Researcher: The target is 2-amino-4-hydroxy-6-hydroxymethyldihydropteridine pyrophosphokinase from Fibrobacter sp.

Target sequence: MESVVLSLGSNLGDQCIYISRMEEALFSVLKGILRKSDLLRTEPVGVECQPWFINRVISGSFEGTAQQLLECTKEIEKKLGRDNKKQMVPRTADIDILLFGGQIINTSELVIPHPRILFRRFCLEGMNQIVPDWLIPGTGMSVSEHYRQMGPQIRAQKIFHFHEKGSDYRDGRP

Starting minibinder: MVSFSEADKEVEEYFNKRYPNAEAIGATLRKRGHFFIARIYYKDDKGSKRIELSFDEFTRKFKERELK

The predicted pose of the binder on its target:
């Protein structure tokens, strides 16, 4: 069993609902309590003319190989209406594997750590919230160290945190 | 300070004592200020349900609300 980090994204349809559906689908795939970051509204990076994303970073445990996890994520995306053949277009569901234990994988189908993990502010921000001490393989540095050292281009990426709608708690307020 | 690993344990212990006949389907945990917010999906003899727990890391007290 390996600890894993995934990013969830949506920039088409009711994005918060799609994030929630991806989380719930992952209950049958991942083990343990899933740690989750804040919901982040993020500017698309490296693509033109796409709507902003809603993103969330999560961590949990997985029994199996990184390739098996990739297959599980593709099945969830397909169920939620993503066209797997289209790249760089708006998507209802987008699940990326950011980290898989301490593994470094570089195949035609799967690259771990995710190739953009250090170049997307939302990845660093989300991971810093939930797994700040995780050593990113091949770098010798933790997530929190990478977060503090991110360069000005990465820091300039626009991110807004937001929270789910709440109701009153039974014995008062949180 | 309470770590995520310690909060995981506190949430599991609270839920198991509070709902001993429930089967946990899945759960999430996030931190918001001094609170850890757990959302637990579970099944009991009345069906599938969701609950949200707030754990105050300073007082170590839980509060709960039923989700829609």

Modeller: All structures and binding outcomes here are computed predictions, not measurements.

Researcher: Is the interaction with the target likely to be reinforced by Y41L?

Modeller: Yes, likely reinforced. On the binder's second strand, Y41 rests against target E24 and F27, while leucine keeps only F27. The binder shifts: its F4 reaches target Q129, its E12 and L29 replace V11 against target I33, and its T28 loses a hydrogen bond to target K36. The gain may come from this reseating. The Y41L design becomes the reference.

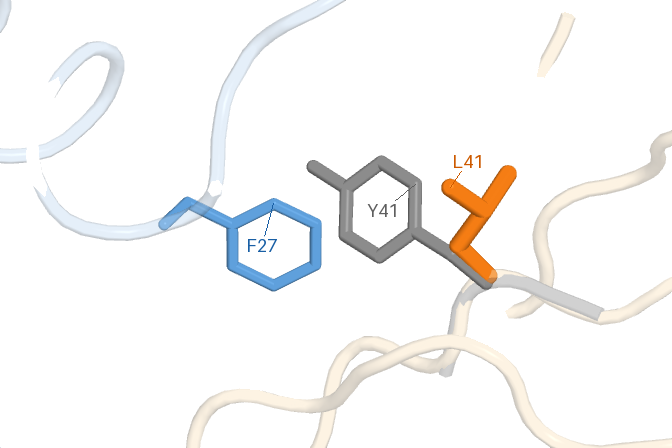
Y41L beside target F27, with the old binder overlaid on the new pose; the old side chain is gray, the new one orange and the target blue. Throughout, dashed lines are the polar contacts of just the one model drawn; the text follows the consensus of the predictions, so the two can differ.

Researcher: Any binding benefit from F4L+L29T+R39E+R65E?

Modeller: None, it's a large predicted liability. On the first helix, F4 lies against target R35, Q129 and I130, whereas leucine finds no lasting contact. T29 preserves the backbone hydrogen bonds to target L34 and K36. E39 and E65 form salt bridges with target K36 and K165 respectively, though E39 also nears the target's acidic E23 and E164. The pose moves, and no single replacement can be blamed.

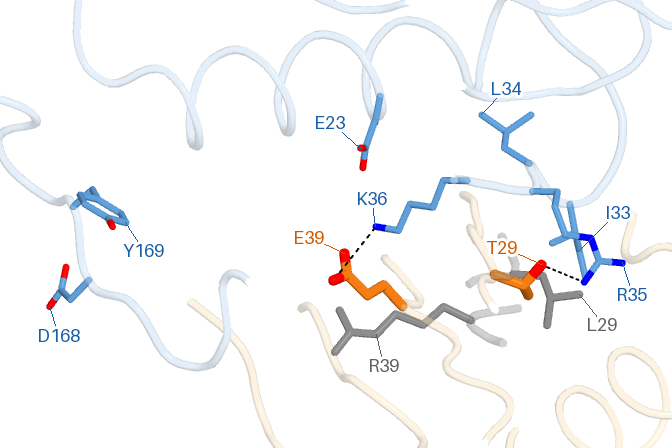
L29T and R39E with target E23, I33, L34, K36 and Y169.

Researcher: Explain what R50A does to binding.

Modeller: It impairs predicted binding. R50, on the third strand, hydrogen-bonds to the backbone of target R173, which alanine's side chain cannot do. New salt bridges from binder R30 and R39 to target D168 apparently don't compensate.

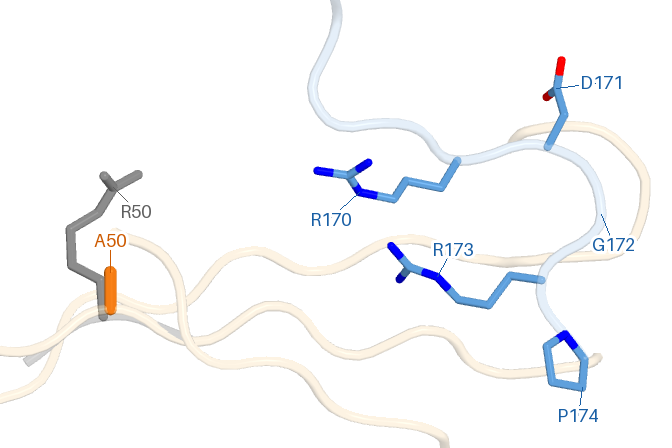
R50A beside target residues R170 to P174.

Researcher: Is F4M+L29W+L41F+K68R an upgrade over the reference?

Modeller: No, it's a steep predicted downgrade. Binder F4, L29 and L41 all touch the target in the reference, while K68 has no steady partner. The variant cannot be placed reliably, so its contacts can't reveal which replacement hurts.

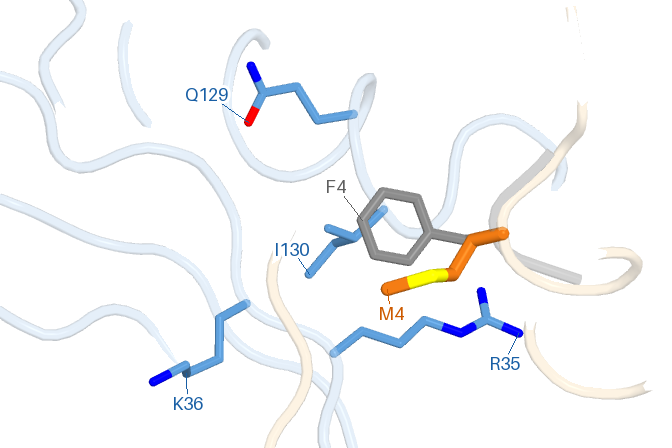
F4M, overlaid on the earlier pose, near target R35, K36, Q129 and I130.

Researcher: Does F4H do anything to binding at all?

Modeller: Yes, it's expected to weaken it greatly, and no dependable pose emerges. Histidine's smaller, more polar ring may be a poor substitute for phenylalanine against target I130 and the hydrocarbon stem of R35.

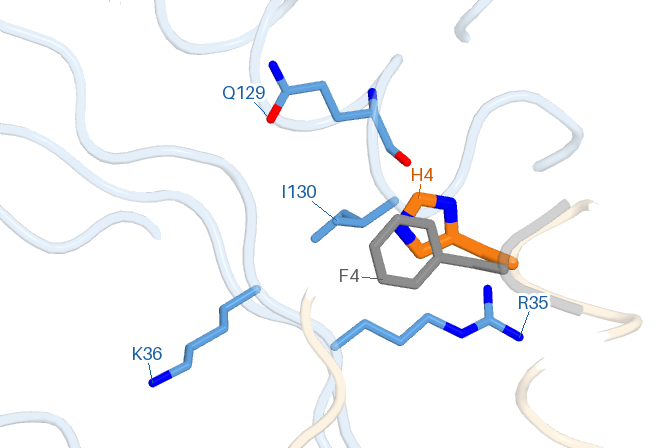
F4H with target R35, K36, Q129 and I130.

Researcher: Is R39Q likely to reinforce the interaction?

Modeller: No, it's likely left as is. This second-strand position gives up target Y169 and only grazes K36 and E164. Contacts elsewhere are both gained and lost, perhaps cancelling out. The reference keeps R39.

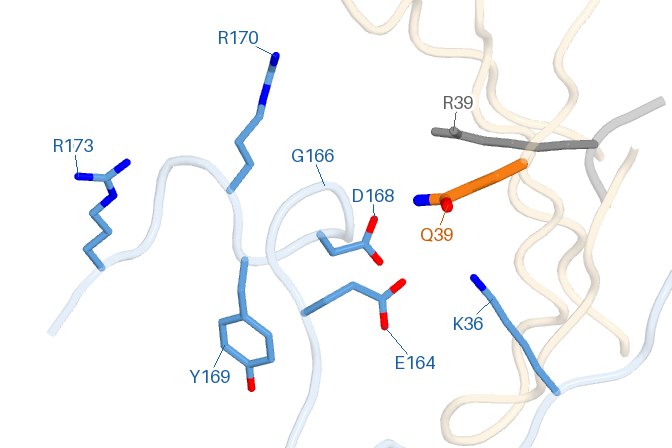
R39Q with target K36, E164, D168 and Y169.

Researcher: Any benefit from E12D?

Modeller: None, it's a predicted liability. E12, on the first helix, leans on target I33. Aspartate has the same charge but is one carbon shorter and hardly reaches it, suggesting that length matters here.

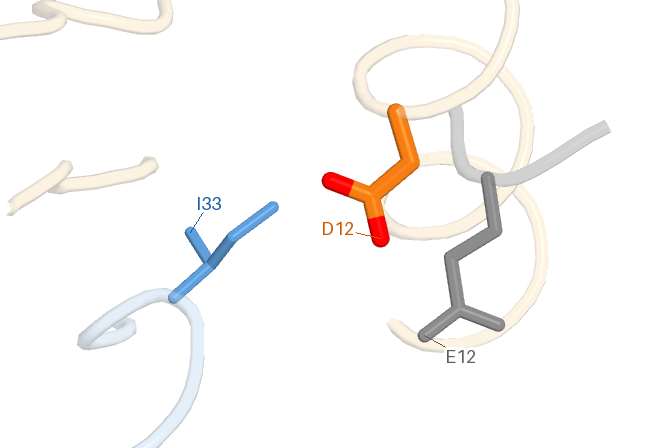
E12D beside target I33.

Researcher: Explain what F4M does on its own.

Modeller: It severely impairs modelled binding. Methionine still touches target R35 and I130 but not Q129, and the binder shifts, taking its E12 and L29 off target I33. A flexible hydrophobic chain seems unable to stand in for a broad, rigid ring.

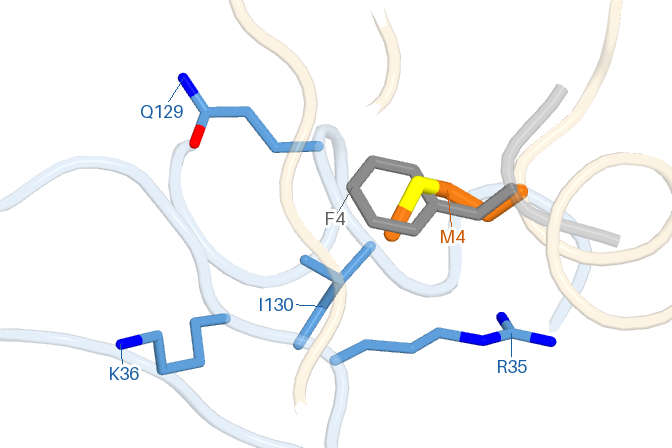
F4M with target R35, K36, Q129 and I130.

Researcher: Is F4K an upgrade over the reference?

Modeller: No, it's a major predicted downgrade, with no trustworthy pose. Lysine removes the aromatic surface and would bring positive charge near target R35, and either could contribute.

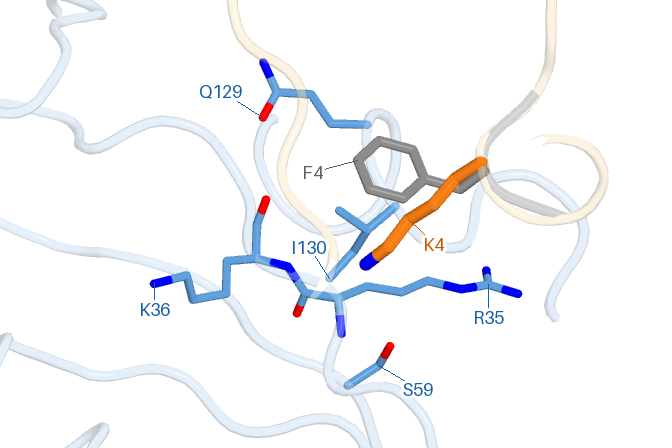
F4K, overlaid on the earlier pose, near target R35, K36, Q129 and I130.

Researcher: Does A27S do anything to binding?

Modeller: Yes, it sharply weakens predicted binding. A27, on the first strand, sits against target I33 and shares a backbone hydrogen bond with L34. Serine keeps that bond but loses the packing, plausibly because its hydroxyl suits a hydrophobic neighbour poorly.

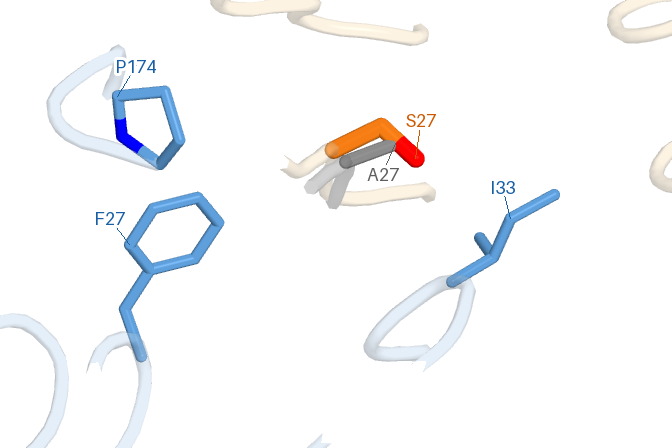
A27S with target F27, I33 and P174.

Researcher: Is the interaction likely to be reinforced by E12R+G26K+A27V+L29M?

Modeller: No, likely badly undermined. In the reference, binder E12, A27 and L29 gather around target I33, and G26 brushes target F27. Longer or bulkier side chains may crowd this patch, but without a reliable pose the cause stays open.

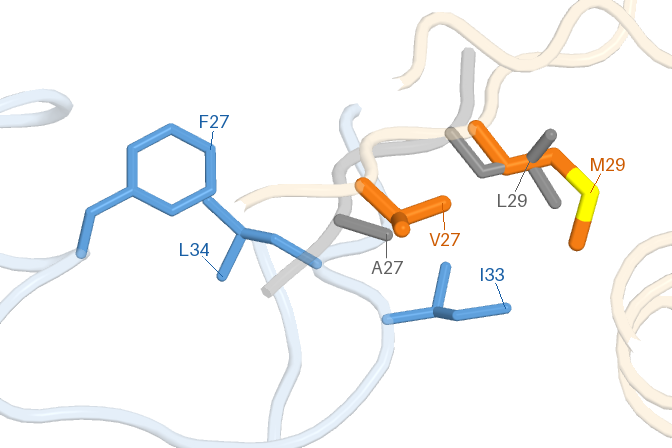
L29M and A27V with target F27, I33 and L34.

Researcher: Any binding benefit from R65P?

Modeller: None, it's a serious predicted liability. R65 only skims target Y169, so losing that contact explains little. Proline lacks a backbone NH and may distort the binder's fourth strand, which would fit the altered pose.

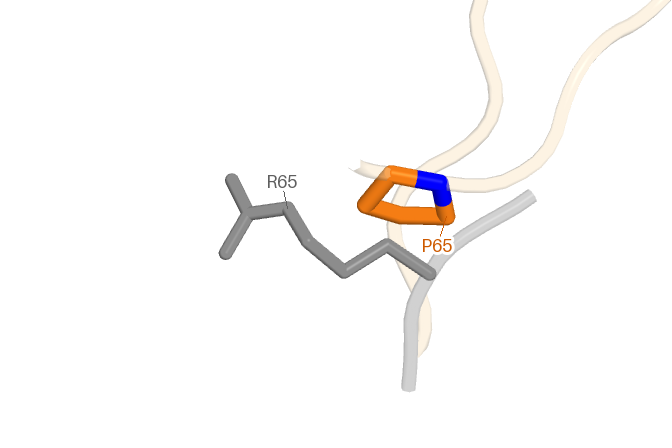
R65P, with the old binder overlaid on the new pose and no target residue near enough to draw.

Researcher: Explain what D8M does to binding.

Modeller: It's predicted to impair it heavily. D8, on the first helix, touches target I33 and forms a salt bridge with R35. Methionine instead meets target C16, F162 and Y169 in a changed pose, and binder F4 loses its usual partners. The salt bridge may help hold the helix in place.

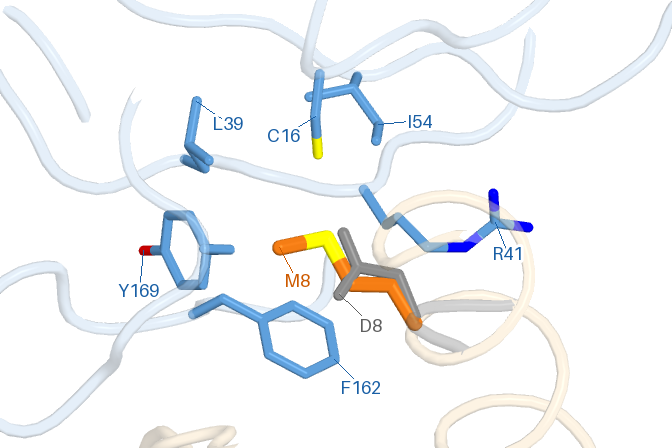
D8M near target C16, F162 and Y169, with the old binder overlaid on the new pose.

Researcher: Is D8E an upgrade over the reference?

Modeller: Yes, it's a predicted upgrade. Glutamate retains both the contact with target I33 and the bridge to R35, and its extra reach may let the binder settle differently. Binder T28 regains its hydrogen bond to target K36 and binder R50 pairs with target E24, although F4 leaves target Q129 and L29 leaves target I33. The reference now carries D8E+Y41L.

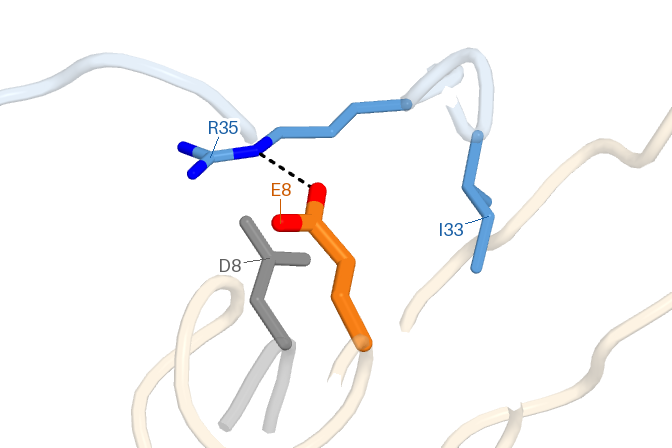
D8E with target I33 and R35.

Researcher: Does F4W+Y19H+R32A+K68N do anything to binding?

Modeller: Yes, it strengthens predicted binding. W4 keeps the packing against target R35 and I130 and adds a hydrogen bond to the backbone of Q129, something a phenyl ring cannot offer. A32 gives up arginine's contact with target H163 and salt bridge with D171. Loop positions 19 and 68 have no steady target contact before or after. Binder S5 loses its hydrogen bond to target R35, while binder R30 is no longer close to the like charge of target K36. Tryptophan is a plausible contributor, but this round doesn't isolate it. All four replacements are kept.

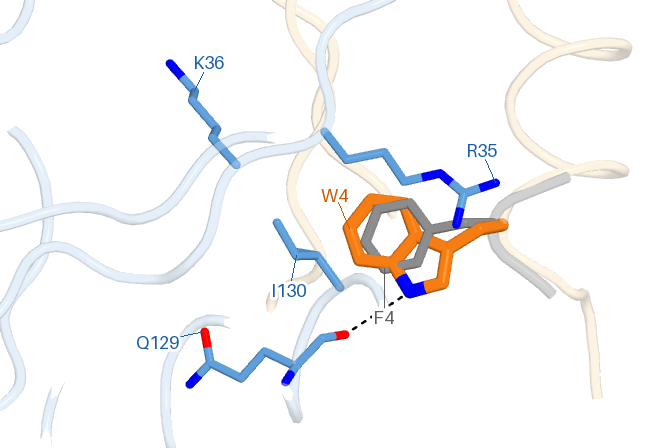
F4W with target R35, K36, Q129 and I130.

Researcher: Which design comes out best overall?

Modeller: The one carrying F4W+D8E+Y19H+R32A+Y41L+K68N, which is predicted to bind far better than the start and has a confidently modelled interface.

Its sequence: MVSWSEAEKEVEEYFNKRHPNAEAIGATLRKAGHFFIARILYKDDKGSKRIELSFDEFTRKFKERELN

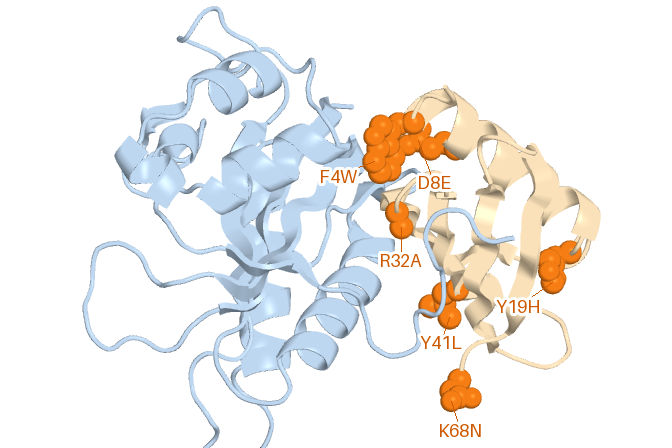
The whole final complex, with the target pale blue, the binder pale orange and side chains that differ from the start as orange spheres.

Researcher: What does this target want from a binder?

Modeller: The predictions favor a helix and a strand that together grip target I33 through K36. On the helix, that means a large aromatic at position 4 against target R35 and I130, an acid at 8, preferably glutamate, to pair with R35, and glutamate over aspartate at 12 to reach I33.

On the strand, positions 27 and 29 make backbone hydrogen bonds to the target, with small, nonpolar alanine favored at 27. Elsewhere, leucine is preferred to tyrosine at 41, facing target F27, and arginine to alanine at 50, near target E24. Position 39 tolerates glutamine.

The predictions argue against histidine, methionine or lysine at 4, trading the acid at 8 for methionine, adding a hydroxyl at 27, and putting proline into the strand at 65, even though that position scarcely meets the target.